Interviewer: The target is the bacterial hydrogenase maturation factor HypA: MHEWALAETIIKTSINLTQEKNLSRVKEVYLKIGEIQQIDLEVFDFALKELSKGTILENAKFNFEMFPALLHCNSCGYQWSYKDSLDKLSGEEKEAIHFIPETIHVYIRCPKCGSPDFDIKEGRGVWIKDIK

The starting minibinder is: NNLRERKLRYLRNKLRRVRRSFRLVDKVIRGLGASRRLRRRYRRILRQYRDLIREIEEAIRRV

Computed backbone of the complex, before any changes:
Amino acid sequence: MHEWALAETIIKTSINLTQEKNLSRVKEVYLKIGEIQQIDLEVFDFALKELSKGTILENAKFNFEMFPALLHCNSCGYQWSYKDSLDKLSGEEKEAIHFIPETIHVYIRCPKCGSPDFDIKEGRGVWIKDIK
Amino acid sequence: NNLRERKLRYLRNKLRRVRRSFRLVDKVIRGLGASRRLRRRYRRILRQYRDLIREIEEAIRRV
């Protein structure tokens, strides 16, 4: 349900921002999506379109920009790209991370020192970059 | 109606995939040696799976 619940939140927030900017018409909504979120964009886009019906957003185009996730090793301080680690994983491992992002701690290790003790430094969240 | 049916099909397929993923991750976690901190993290992961499954089940009921 996370795509639908997220879409509900995005629509509500977008309407509020539209009012704050005194827009009479919305053509485009630009969203930034962190890689860790692993959102199914087809489902998300569908949900946004369905939930925008009857609102000022009804005919708006939703544009998605992904932003990278960075990992930080707590043992040795190394920082590395989440994408580089993800690309080495099997389909089942990727699917687990897609459903439950925390499973990165089951499957990913620091590439420099091998430690399982790392944190996500960047790459969480979804926000509205712009409305016009 | 066609949109409702597509949503149900999507949610049911997702539920099946999430349940399978939960079983596989649980199996992997049981095979790992773990510190106290890492075990707490693993328990949190398994709880998040159960919560996600419940959330999808509720979403199906509401369609």

All structures and outcomes here are computed, with no experimental confirmation.

The first step combines I29->H in binder helix 1 and R44->Y in helix 2. I29 rests against target V106, and R44 forms a salt bridge with target E102. Does the pair favour binding?

Designer: It is predicted neither to help nor hurt, so the starting design remains the baseline. H29 has no stable contact, while Y44 lies against E102 without pairing charges. Both original interactions seem dispensable.

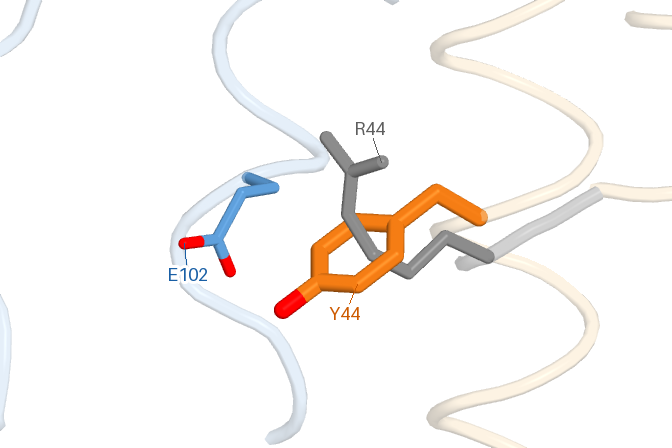
R44->Y beside target E102, with the old side chain gray, the new one orange and target residues blue. Only one of the repeated predictions is pictured each time, with dashes for its possible hydrogen bonds; a bond that most other predictions lack is treated as absent in the text.

Interviewer: I45->G removes a helix 2 side chain touching target E102 and T103. Stronger binder, weaker binder, or no change?

Designer: No predicted change. Glycine only grazes target I100 and E102, but binder R41 gains a salt bridge to target D119, which may compensate.

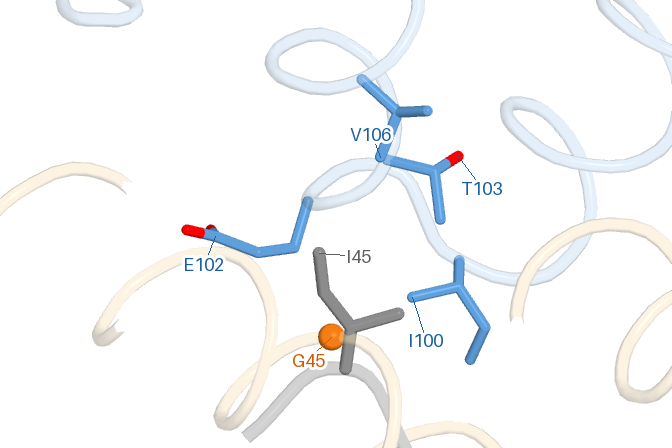
I45->G with target I100, E102, T103 and V106.

Interviewer: Q48, in helix 2, leans on target I100. Does Q48->G bring stronger binding?

Designer: No, modelled binding matches the baseline. Glycine hardly reaches I100, suggesting that the glutamine contributes little.

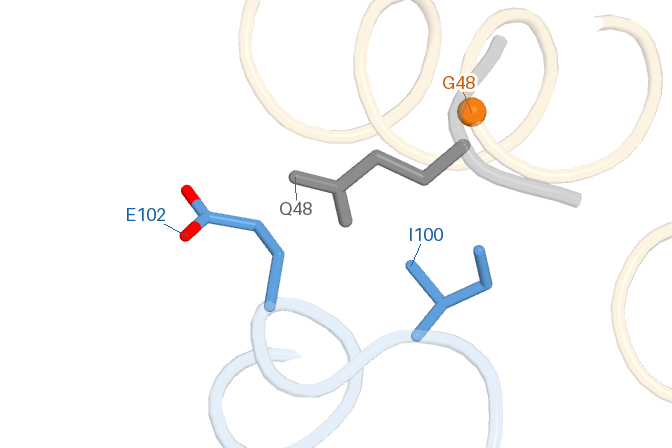
Q48->G with target I100 and E102.

Interviewer: V25, in helix 1, brushes target A96, T103 and Y107. What affinity change is expected from V25->M?

Designer: None to speak of. The longer methionine settles against target T103, V106 and Y107, but binder V28 and I29 lose their contacts there, so it may simply replace them.

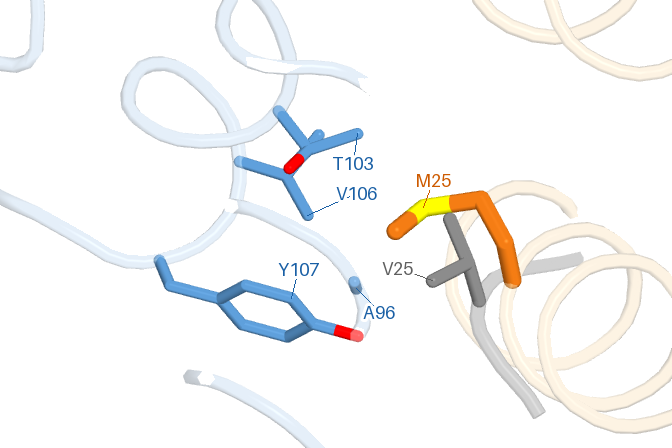
V25->M with target A96, T103, V106 and Y107.

Interviewer: Y10, in helix 1, contacts target V43, and I56, in helix 2, skims target M1. After Y10->W with I56->L, is binding up, down or flat?

Designer: Flat, as computed. Tryptophan keeps the V43 contact, and L56 has no steady partner. Either aromatic ring appears adequate at position 10.

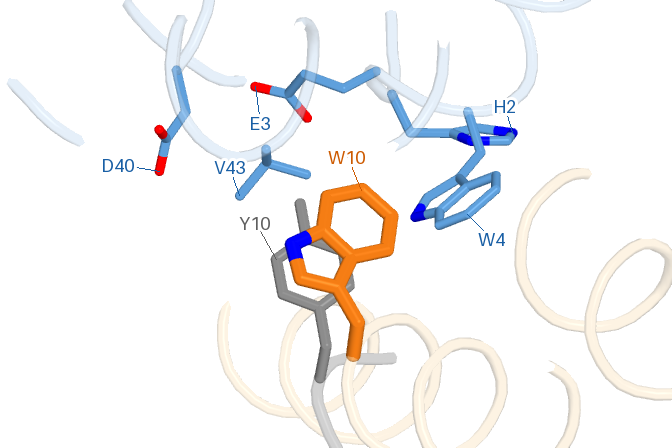
Y10->W with target residues including D40 and V43.

Interviewer: In helix 2, R37 and R44 form salt bridges with target D117 and E102. Does R37->H with R44->H bind more tightly than the baseline?

Designer: No, just as tightly in the prediction. H37 scarcely meets D117 and H44 has no lasting contact, so neither bridge looks essential.

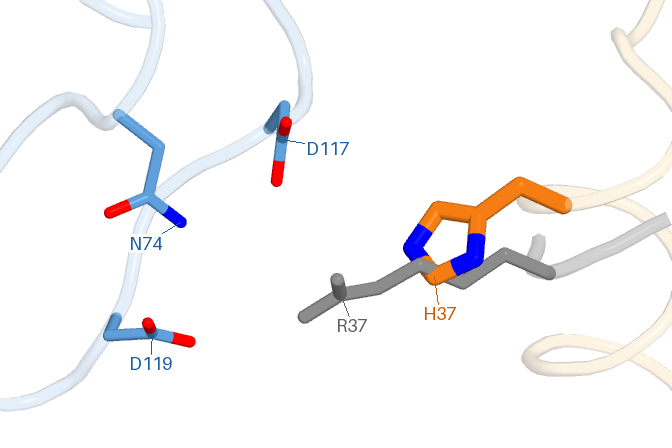
R37->H with target N74, D117 and D119.

Interviewer: R20, in helix 1, pairs with target E92. Does R20->K favour or disfavour binding?

Designer: Neither, by prediction. Lysine keeps the positive charge but only brushes E92, suggesting that this bridge also adds little.

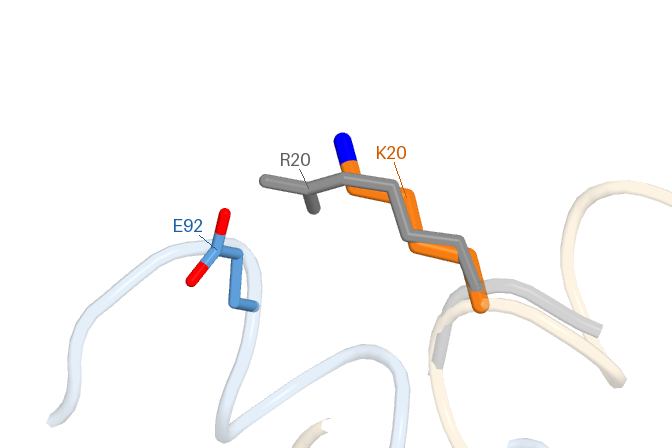
R20->K with target E92.

Interviewer: K14, in helix 1, bridges to target E3 and touches target F99, while R37 pairs with target D117. Is K14->R with R37->H stronger, weaker or unchanged?

Designer: Unchanged, as modelled. R14 preserves both contacts, probably because it is also long and positive. H37 makes no stable contact.

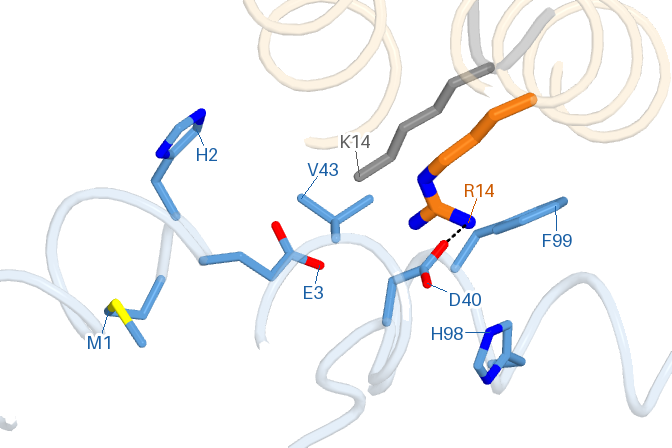
K14->R with target residues including E3, D40 and F99.

Interviewer: A59, late in helix 2, sits against target M1. Does A59->G strengthen binding?

Designer: No, predicted binding stays level. The M1 contact disappears with the methyl group, and binder Y10 leaves target V43, apparently at little cost.

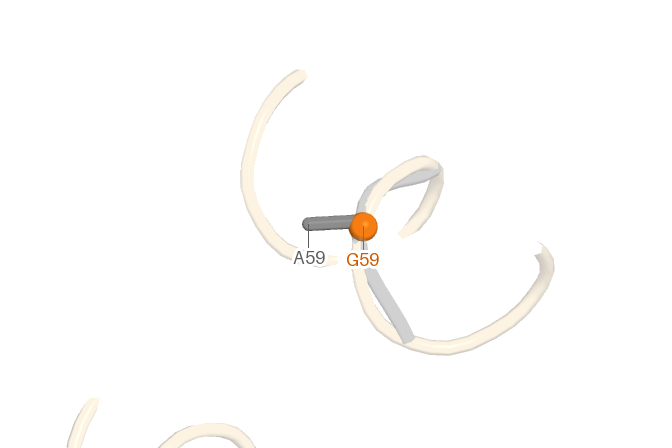
A59->G, with the old binder laid onto the new pose and no target residue close enough to draw.

Interviewer: R37->L removes the helix 2 charge that pairs with target D117. What is the expected affinity change?

Designer: Essentially none. Leucine finds no steady partner, which, like the histidine variants, suggests that this charge is optional.

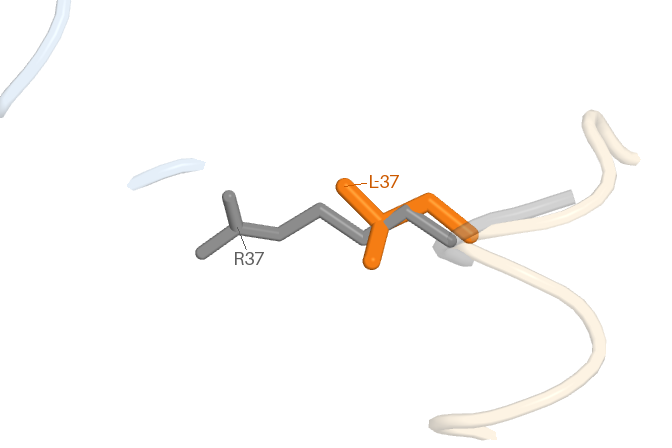
R37->L, with the old binder laid onto the new pose and no target residue within drawing range.

Interviewer: Y49, in helix 2, lies against target I100. Up, down or flat after Y49->I?

Designer: Flat in the prediction. Isoleucine still meets I100 while contacts shift elsewhere, so that interaction seems not to require a ring.

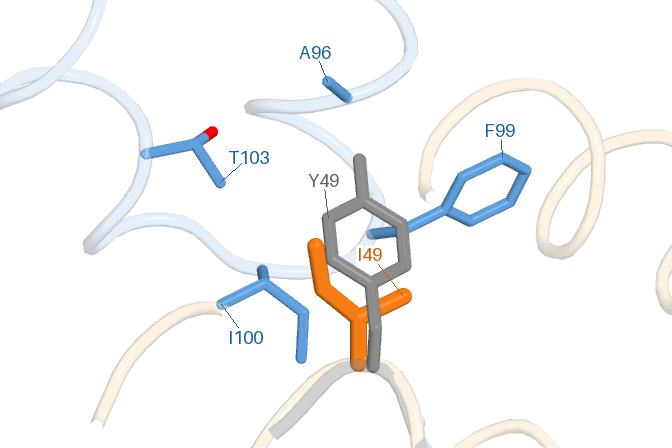
Y49->I with target A96, F99, I100 and T103.

Interviewer: V28, in helix 1, touches target Y107. Does the V28->A variant bind more tightly?

Designer: No, it is predicted to bind about as tightly. Alanine still reaches Y107, so a methyl group may suffice. The baseline is still the starting design.

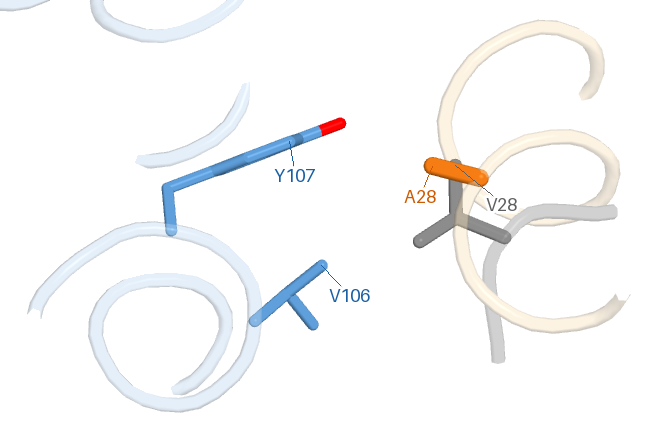
V28->A with target V106 and Y107.

Interviewer: V18, in helix 1, contacts target F99, and Y49, in helix 2, contacts target I100. Does V18->A with Y49->F favour or disfavour binding?

Designer: It favours predicted binding, and both substitutions enter the baseline. A18 keeps the F99 contact, while F49 spans target A96, F99 and I100. Binder Y10 and L11 now meet target H2, and Y10 hydrogen-bonds to the backbone of target E3. A smaller side chain and a ring without its hydroxyl may fit this hydrophobic patch better, though neither substitution can be credited alone.

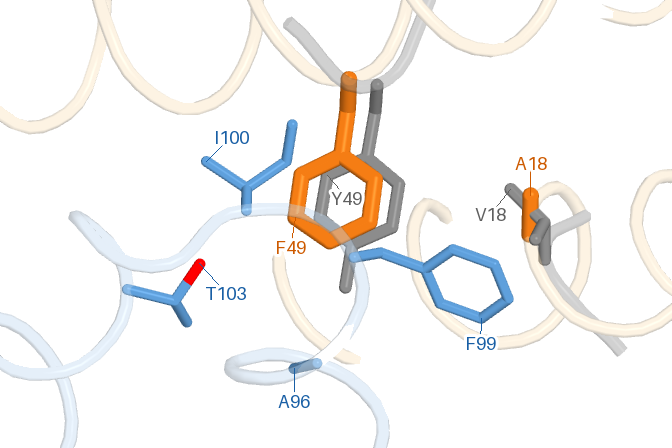
Y49->F and V18->A with target A96, F99, I100 and T103.

Interviewer: In helix 2, L52 rests on target F99 and I100, and A59 now grazes target H2. Where does L52->F with A59->M fall: stronger, weaker or no change?

Designer: A weaker predicted binder, so the pair is dropped. F52 keeps the same partners and M59 reaches target M1, but binder Y10 and L11 lose their new contacts. The added bulk may shift how the helices sit.

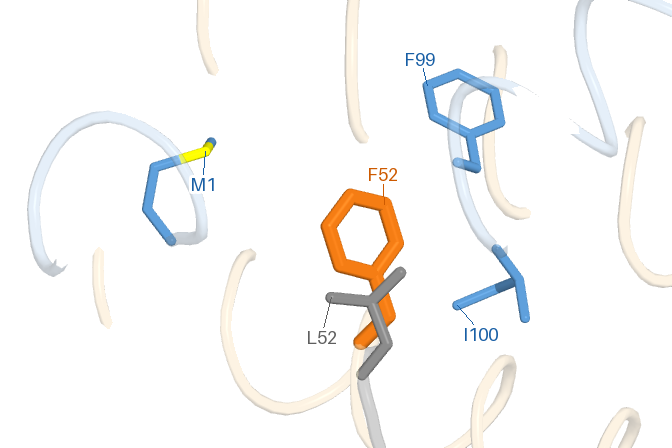
L52->F with target M1, F99 and I100.

Interviewer: A59->I changes only that alanine near target H2. Does stronger binding result?

Designer: No, computed binding weakens, and alanine stays. Isoleucine has no stable contact, and binder L3, R6 and Y10 lose target W4, F46 and H2, respectively. With glycine tolerated earlier and methionine part of a weaker pair, position 59 probably suits small residues.

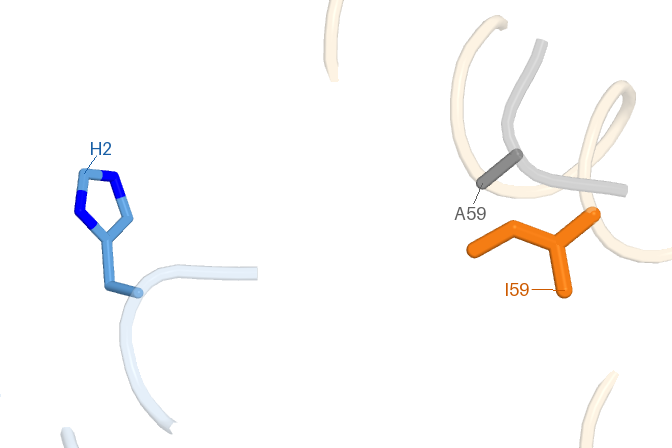
A59->I with target H2.

Interviewer: K7, in helix 1, lies against target W4. What affinity change is expected for K7->M?

Designer: A predicted increase, and M7 joins the baseline. Methionine nestles against target V43 and F46, while binder Y10 moves from target H2 to D40 and E42, hydrogen-bonding to D40. An uncharged, flexible side chain plausibly suits the nonpolar V43 and F46 better than lysine, whose charge is costly to bury.

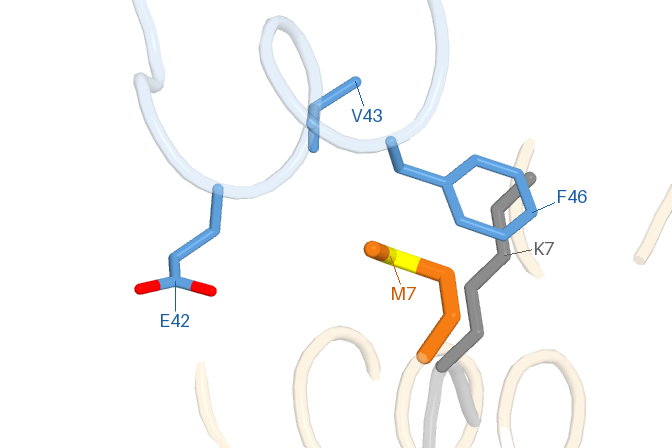
K7->M with target E42, V43 and F46, the old binder laid onto the new pose.

Interviewer: I45, in helix 2, touches target E102 and T103. Is binding up, down or flat after I45->T?

Designer: Flat, as modelled, so isoleucine stays. Threonine keeps only the T103 contact. Together with the glycine result, this suggests that bulk matters little here.

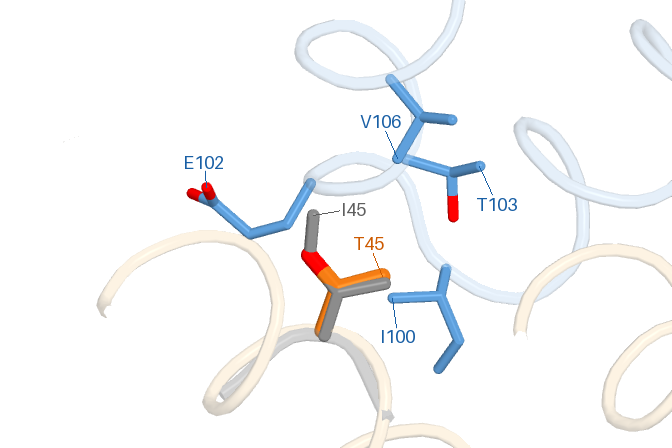
I45->T with target I100, E102, T103 and V106.

Interviewer: L3, in helix 1, now contacts target F46, and L32, in the loop, skims target V106. Does L3->V with L32->Q bind more tightly?

Designer: No, predicted binding is about the same, and neither is kept. V3 still meets F46, and Q32 only brushes target V106 and R109. Valine seems sufficient, and the loop position looks peripheral.

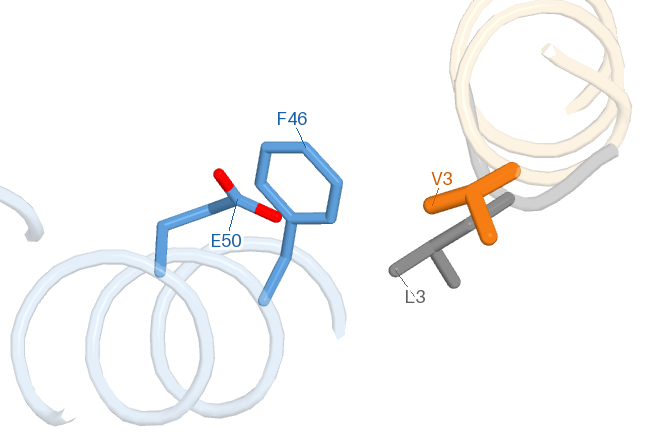
L3->V with target F46 and E50.

Interviewer: Which design comes out best overall?

Designer: The one carrying K7->M, V18->A and Y49->F: NNLRERMLRYLRNKLRRARRSFRLVDKVIRGLGASRRLRRRYRRILRQFRDLIREIEEAIRRV

It is predicted to bind far better than the starting design, with a confidently modelled interface.

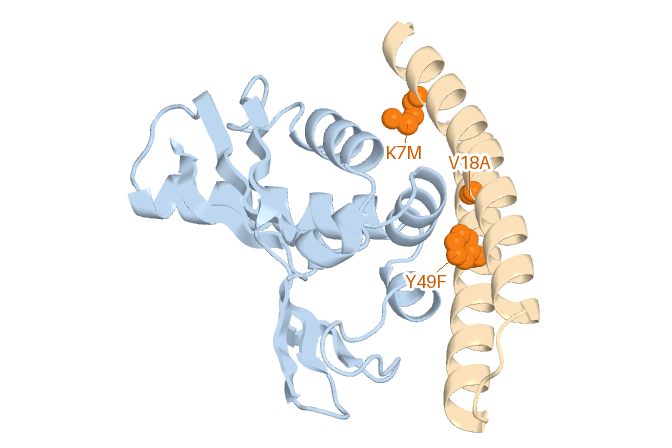
The final complex, with the target pale blue, the binder pale orange and the side chains that differ from the start as orange spheres.

Interviewer: What does this target want from a binder?

Designer: The predictions favour well-fitted nonpolar side chains on two patches. Around target A96, F99 and I100, they favour a small A18 together with an aromatic F49, alongside L52. At target V43 and F46, they favour methionine over lysine at binder position 7, with leucine or valine at 3, and with Y10 hydrogen-bonding to nearby target D40.

Positive binder residues K14, R17 and R41 pair with target D40, E95 and E102, though no step tests removing those charges. The salt bridges from binder positions 20, 37 and 44 appear dispensable, and positions 28, 45 and 48 tolerate smaller residues. What the predictions disfavour is added bulk near the end of helix 2, whether isoleucine at 59 or phenylalanine at 52 combined with methionine at 59.